The target is a methyltransferase domain-containing protein from Streptomyces.

Target sequence: MRAVYDTVAEEYDALLADQLAGQPLDRAVLAAFSDLVREAEAGPVADLGCGTGRVTAHLRDLGVEVFGVDLSPGMVGVARRRYPDLRFEVGSMADTGLPDASLGGILAWYATVHTPPADLPAVFAEFRRLLAPGGRVLLGFKVSGEPGGEVRRLERAHGHAVRLDVRWTHPDRMAALVARAGLPEEARWIREPDATDGPRAGRQGFLLARRPGRGDPPMT

Starting minibinder sequence: MKIEDLDPEDRERAEGAILVADVFLFEGPVTIDRVREFLKEFAEKYDLDPTVFDDYLAEIEEEYKDYL

A model of the two together, with the target as the first chain:
């Protein structure tokens, strides 16, 4: 029997358990998002790519009505055990099956770091479909200074060949992709790494975008 | 003790732990010290000789020495 995903999901969760507590700037960005979506009252928030649910639970603690979606059944299983008061579903952020305009917000917290750039338009089109007018998305992503971005492949773990692509994206390119999907940028933040980040962390980017409200002027 | 000397179930488990550690070092949210602690805790949880991770720990210390 292959229980590797369940074992990996628990150890994944254990490895990151205190990461958010050690990052006050990340918490500040999440707090700003939480305030905006609560003020807009445009519907619940989906944490797309929620993993084991630690950031989903953080938004709940900030007073957000939130649920999580992740592609991995193992991750969702851990999330459900850890946070039995929250809803978690297995699903794809590119095709969620949720109703049009049903969300007041979307969190995508490092959810696209493995997504090929060619697939991002479909992901952001789904986000646009899901958000109610005036709804917001917050992206967390790894920052590249290269206009075309960077991809780095982890090619081996000890004794095994592994192919895992991790992507760093230029903030202007990320903003352009999201805006082309009909979600113009409201704000962005760039954070430098500090001593709590690992050796290859680099800069972290956060992009806030909003579906225009029903009475908002057209964007030019 | 070498990771190759573990029985198949324990070897698969230890290799999974290494994969998780590698991914998060590569992605950047964890330090090498956190990985060392994680692998020690993992070995205790599954009753493994923790020295099965020694070669891996030596490898990441060398690989990432220029980032420290």
């Amino acid at each position: 029997m292959r229980a590797v995903y369940d074992t990996v999901a628990e150890e994944y969760d254990a490895l990151l358990a205190d990461q958010l507590a050690g990052q006050p700037l990340d918490r500040a960005v999440l707090a700003a998002f939480s305030d905006l979506v609560r003020e807009a009252e445009a519907g619940p928030v989906a944490d797309l790519g929620c993993g084991t649910g630690r950031v989903t639970a953080h938004l709940r603690d900030l007073g957000v009505e939130v649920f999580g979606v992740d592609l991995s059944p193992g991750m969702v299983g851990v999330a459900r055990r850890r946070y039995p008061d929250l809803r978690f579903e297995v699903g794809s952020m590119a095709d969620t099956g949720l109703p049009d305009a049903s969300l007041g917000g979307i969190l995508a917290w490092y959810a696209t770091v493995h997504t090929p750039p060619a697939d991002l338009p479909a992901v952001f089109a789904e986000f646009r479909r899901l958000l109610a007018p005036g709804g917001r998305v917050l992206l967390g992503f790894k920052v590249s200074g290269e206009p075309g971005g960077e991809v780095r492949r982890l090619e081996r773990a000890h004794g095994h060949a592994v192919r895992l692509d991790v992507r760093w994206t230029h903030p202007d390119r990320m903003a352009a992709l999201v805006a082309r999907a009909g979600l113009p940028e409201e704000a962005r933040w760039i954070r430098e790494p500090d001593a709590t980040d690992g050796p290859r962390a680099g800069r972290q980017g956060f992009l806030l975008a909003r579906r225009p409200g029903r009475g908002d002027p057209p964007m030019t | 003790m070498k990771i190759e000397d573990l029985d198949p179930e324990d070897r698969e488990r230890a290799e999974g732990a290494i994969l998780v550690a590698d991914v998060f070092l590569f992605e950047g949210p964890v330090t090498i010290d956190r990985v060392r602690e994680f692998l020690k805790e993992f070995a205790e949880k599954y009753d493994l000789d923790p020295t099965v991770f020694d070669d891996y720990l030596a490898e990441i210390e060398e690989e990432y020495k220029d980032y420290l």

All structures and effects on binding here are computed predictions, not measurements.

Round 1 makes the changes V23E and Y64K. Judged against the running best, at this point the starting design, the variant's predicted hold on the target is looser. Binder Val23, in helix 1, lies against target Leu164, and binder Tyr64, in helix 3, against target Pro199 and Arg200. With both replaced, the binder cannot be placed reliably. Putting charges at packing positions is a plausible cause, though neither change is tested alone. Both are discarded.

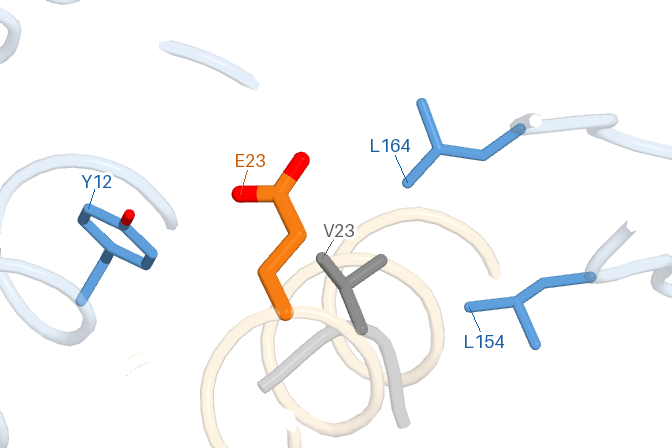
V23E is shown with the old side chain in gray, the new one in orange, and target Tyr12, Leu154 and Leu164 in blue. Throughout, dashed lines are the polar contacts of just the one model drawn; a bond that most other predictions lack is treated as absent in the text.

In round 2, I3V is predicted to make the binder neither tighter nor looser than the running best. Neither side chain at this loop position keeps contact with the target. Elsewhere, binder Tyr67 loses its hydrogen bond to target Arg200 at no apparent cost. The binder retains Ile3.

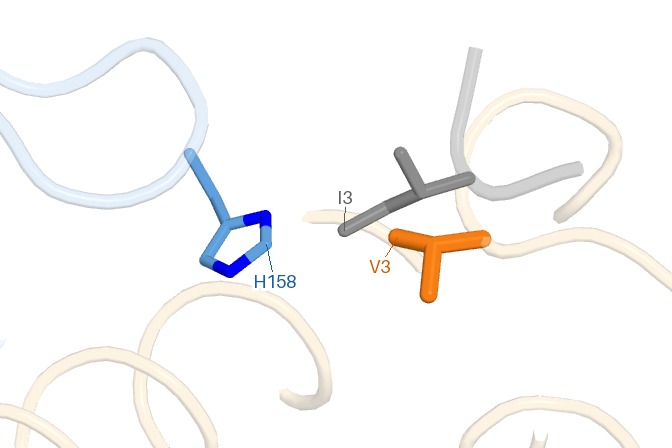
I3V is shown with target His158.

In round 3, P29K confers improved predicted binding over the running best. The binder's loop proline rests on target Leu16, whereas the lysine makes a backbone hydrogen bond with target Gln19. Binder Phe26 also gains a backbone hydrogen bond, with target Arg152. Proline restricts the backbone and lacks an amide hydrogen, so replacing it may let this stretch settle into better bonding geometry. P29K is carried forward.

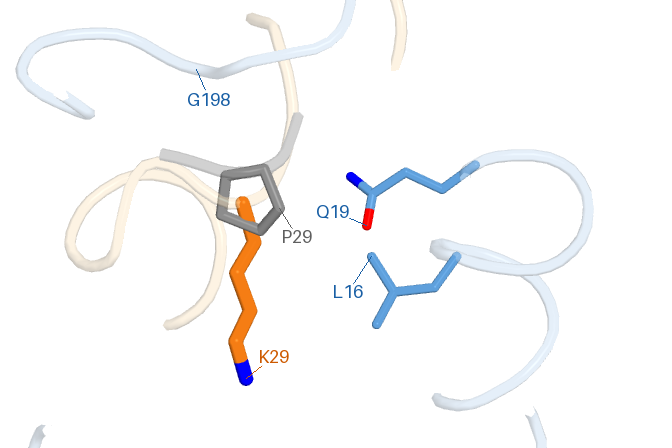
P29K is shown with target Leu16, Gln19 and Gly198.

Round 4 tries L19V, and the modelled hold is neither firmer nor looser than that of the running best. Binder Leu19, in helix 1, has no persistent target contact here, while valine meets target Met1 and His160. These contacts bring no evident benefit, and leucine stays.

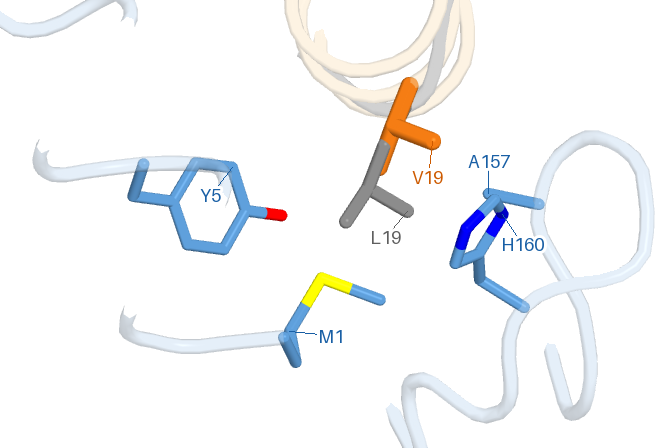
L19V is shown with target Met1, Tyr5, Ala157 and His160.

In round 5, F24L is expected to give a tighter binder than the running best. Both side chains reach from helix 1 to target Tyr12, Leu15 and Leu16, so the contacts alone do not explain the gain. The smaller, more flexible leucine may fit this hydrophobic helical surface more comfortably than a flat ring. F24L is kept.

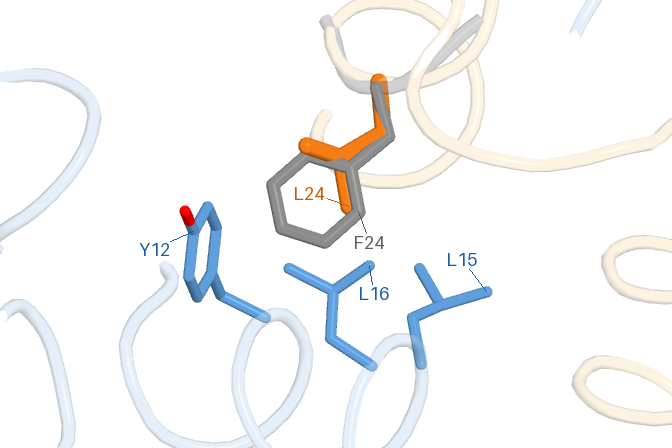
F24L is shown with target Tyr12, Leu15 and Leu16.

In round 6, L19T leaves predicted binding level with the running best. In that design, binder Leu19 now touches target Ala157 and His160. The shorter, more polar threonine keeps only the Ala157 contact, suggesting that the other contributes little. The change is not adopted.

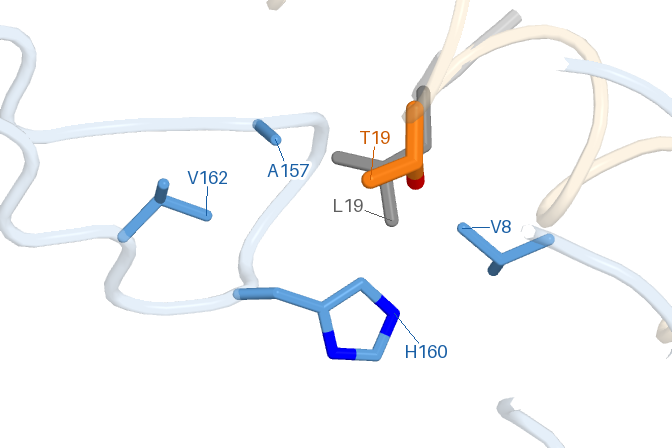
L19T is shown with target Val8, Ala157, His160 and Val162.

Round 7 combines T31E and F38M, and the predicted hold is far looser than that of the running best. Binder Thr31, in a loop, sits against target Thr196, but glutamate only grazes the target loop from Ala195 to Gly198. In helix 2, binder Phe38 covers target Glu11, Ala14 and Leu15, of which methionine retains just Leu15. New contacts from binder Asp22 to target Ala157 and binder Ile32 to target Pro199 do not compensate. Repulsion from target Asp197, loss of the broad aromatic surface, or both could be responsible. Neither change is kept.

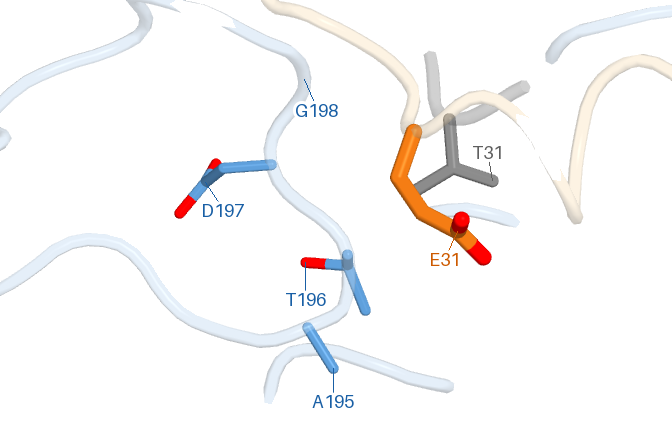
T31E is shown with target Ala195, Thr196, Asp197 and Gly198.

In round 8, D22A and Y67D are expected to make the binder neither tighter nor looser than the running best. Binder Asp22, in helix 1, leans on target His158, while alanine only brushes that residue and its neighbour Ala157. In helix 3, binder Asp67 preserves the tyrosine's contacts with target Pro199 and Arg200 and adds a salt bridge to the arginine. A loss and a gain may cancel, or both may be negligible. The running best stands.

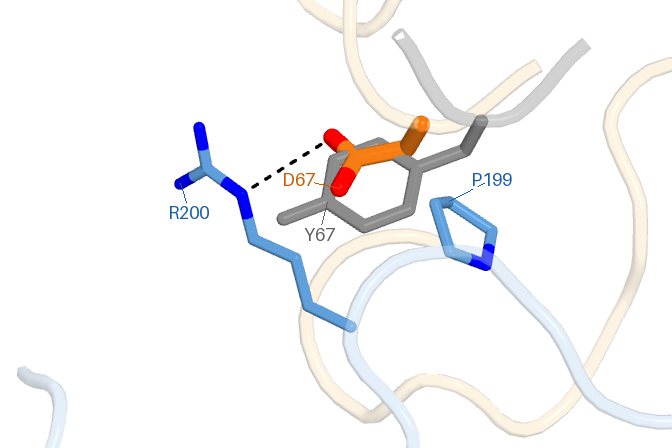
Y67D is shown with target Pro199 and Arg200.

In round 9, L19Y and A21S, both in helix 1, confer improved computed binding over the running best. Tyrosine keeps the leucine's contacts with target Ala157 and His160, reaches target Val8 and Val162, and hydrogen bonds to the backbone of target Val4. Binder residue 21 only skims target Leu15, whether alanine or serine. Nearby, binder Val23 gains contact with target Tyr5 and Leu154, and target Leu16 trades binder Leu24 for Val30. The tyrosine's reach is a tempting explanation, but the serine or the repacking could also account for the result. Both changes go forward.

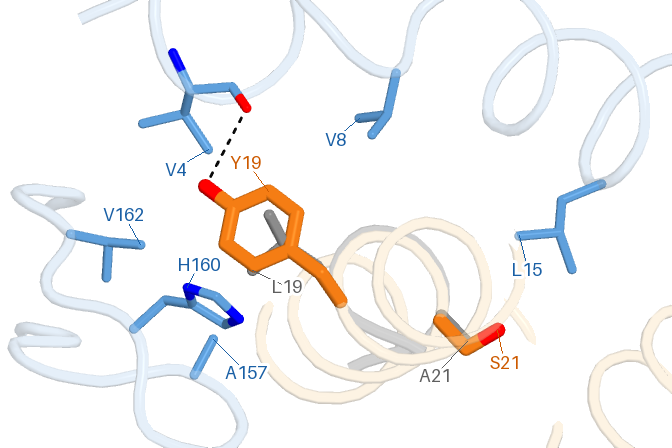
L19Y and A21S are shown with target Val4, Val8, Leu15, Ala157, His160 and Val162.

Round 10 pairs V23A with F42N, and the modelled hold is firmer than that of the running best. Binder Val23 contacts target Val4, Tyr5 and Leu154, whereas alanine settles against Tyr5 and makes a backbone hydrogen bond with it. In helix 2, binder Phe42 has only glancing contact with target Glu11, and asparagine has no lasting target partner. A smaller residue 23 may let the backbone approach more closely, although the two effects cannot be separated. Both changes are kept.

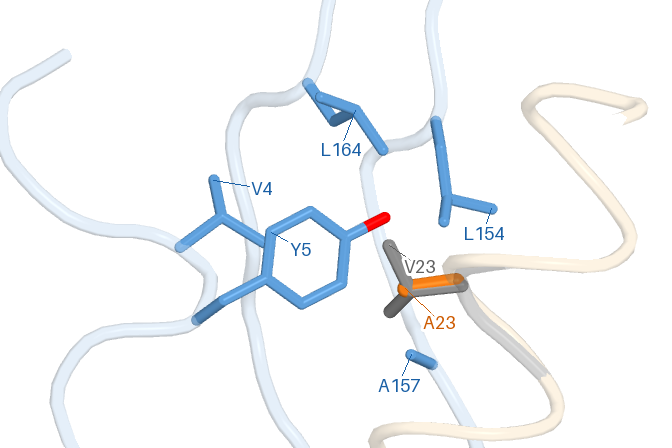
V23A is shown with target Val4, Tyr5, Leu154, Ala157 and Leu164.

In round 11, Y19F and Y67D give a binder predicted to be neither tighter nor looser than the running best. Lacking the hydroxyl, binder Phe19 loses the hydrogen bond to target Val4. It also leaves target His160, but still touches Val4, Val8, Ala157 and Val162. Binder Asp67 gives up target Pro199 and forms a salt bridge with target Arg200, to which binder Glu63 adds a salt bridge and a backbone hydrogen bond. Again, extra charge pairing brings no net gain, and neither change is adopted.

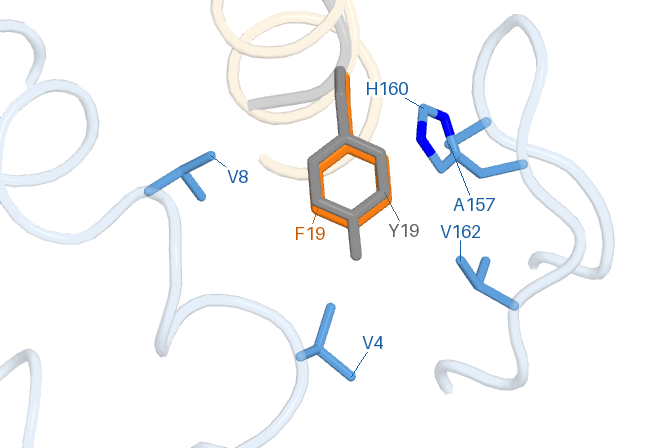
Y19F is shown with target Val4, Val8, Ala157, His160 and Val162.

In round 12, F26Y and G28I confer greatly diminished predicted binding relative to the running best. Binder Phe26, in helix 1, lies on the target strand residues Arg152, Arg153, Leu154 and Val166, and binder Gly28, in the following loop, hydrogen bonds backbone to backbone with target Gly198. The variant has no dependable bound arrangement. The added hydroxyl may be hard to bury, or the branched isoleucine may prevent a close approach that glycine allows. Both are discarded.

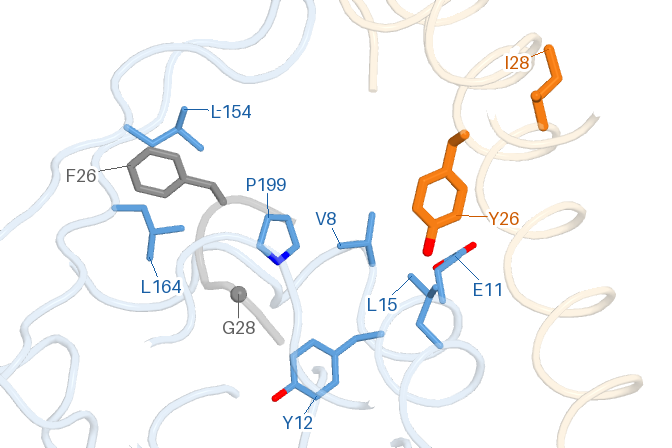
F26Y and G28I are shown with the variant laid onto the earlier design's pose, alongside target Val8, Glu11, Tyr12, Leu15, Leu154, Leu164 and Pro199.

Round 13 tries E15K, and the computed hold is neither firmer nor looser than that of the running best. This helix 1 position makes no sustained target contact with either charge, which probably explains the tolerance. The binder keeps Glu15.

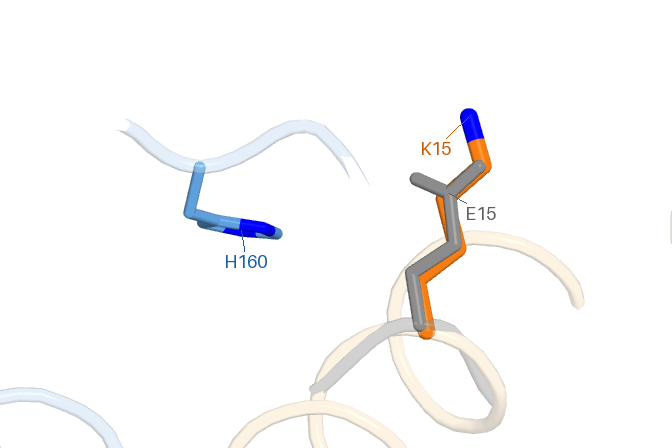
E15K is shown with target His160.

In round 14, Y56N is expected to leave the binder about as tight as the running best. Binder Tyr56, in helix 3, rests on target His158, which asparagine scarcely reaches. Binder Glu15 picks up contact with that histidine, perhaps offsetting the loss. The tyrosine stays.

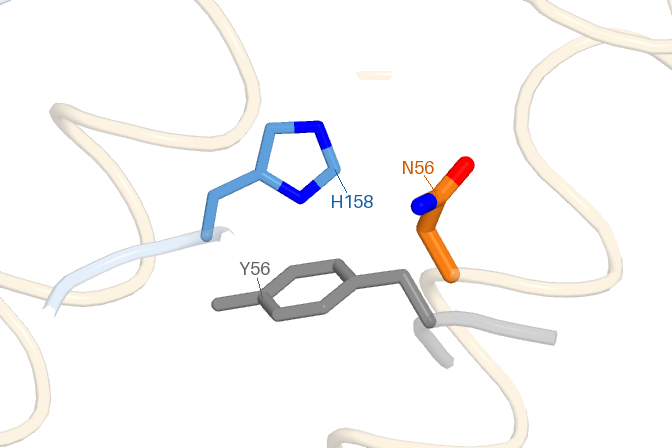
Y56N is shown with target His158.

In round 15, Y19L and E61R confer no appreciable difference in predicted binding from the running best. Binder Leu19 touches only target Val4, giving up the tyrosine's hydrogen bond and wider packing. Binder residue 61, in helix 3, has no consistent target contact before or after. The contacts do not explain this tolerance, which cautions against crediting round 9 to tyrosine alone. Neither change is kept.

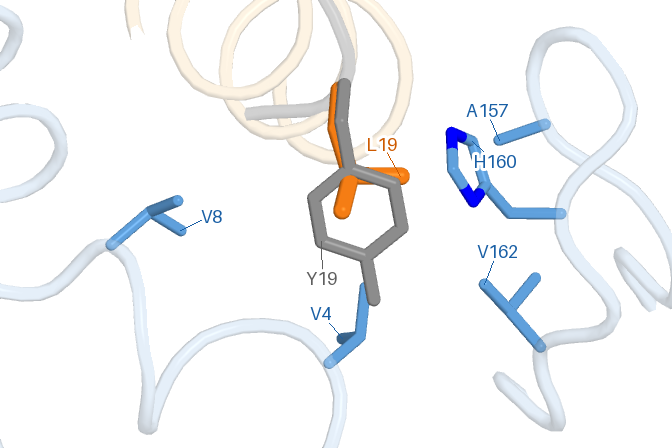
Y19L is shown with target Val4, Val8, Ala157, His160 and Val162.

The overall best design comes from round 10 and carries L19Y, A21S, V23A, F24L, P29K and F42N. It is predicted to bind far better than the start, with a confidently modelled interface.

Its sequence: MKIEDLDPEDRERAEGAIYVSDALLFEGKVTIDRVREFLKENAEKYDLDPTVFDDYLAEIEEEYKDYL

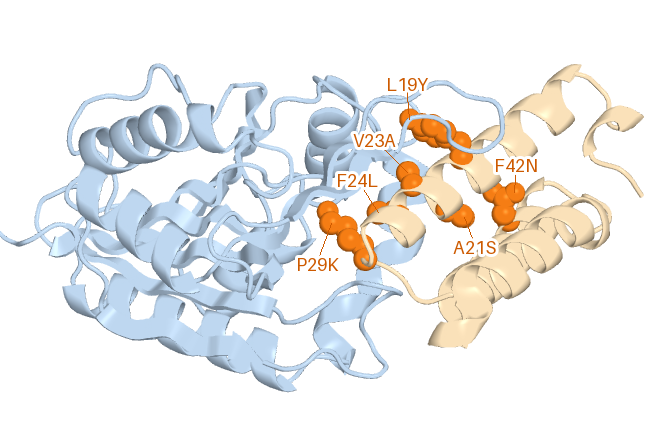
The whole final complex is shown with the target in pale blue, the binder in pale orange, and side chains that differ from the start as orange spheres.

Against this target, the predictions favor an interface built on the binder's first helix and the loop after it. They favor leucine over phenylalanine at position 24, facing target Tyr12 and Leu15, and lysine over proline at 29, which in the best design hydrogen bonds with target Tyr12 and Gln19. These preferences rest on single changes. Support for a small alanine at 23, against target Tyr5, and for tyrosine at 19 comes only in combination with binder Asn42 and Ser21 respectively, and position 19 accepts varied side chains.

The predictions also favor retaining binder Phe26 on the target's strands, Gly28 and Thr31 beside the target loop around Asp197, Phe38 over target Leu15, and Tyr64 against target Pro199 and Arg200. Binder Val20 packs on the target's N-terminal region, Glu27 hydrogen bonds to target Tyr5 and His114, and binder Arg34 to the backbone of target Ala14 and Leu15, though none of these three is varied.

The combinations to avoid are glutamate at 23 with lysine at 64 and, above all, glutamate at 31 with methionine at 38, or tyrosine at 26 with isoleucine at 28. The changes tried at binder positions 3, 15, 22, 56, 61 and 67 leave predicted binding much the same, suggesting that close fit and backbone hydrogen bonding at the centre matter more than added salt bridges at the edge.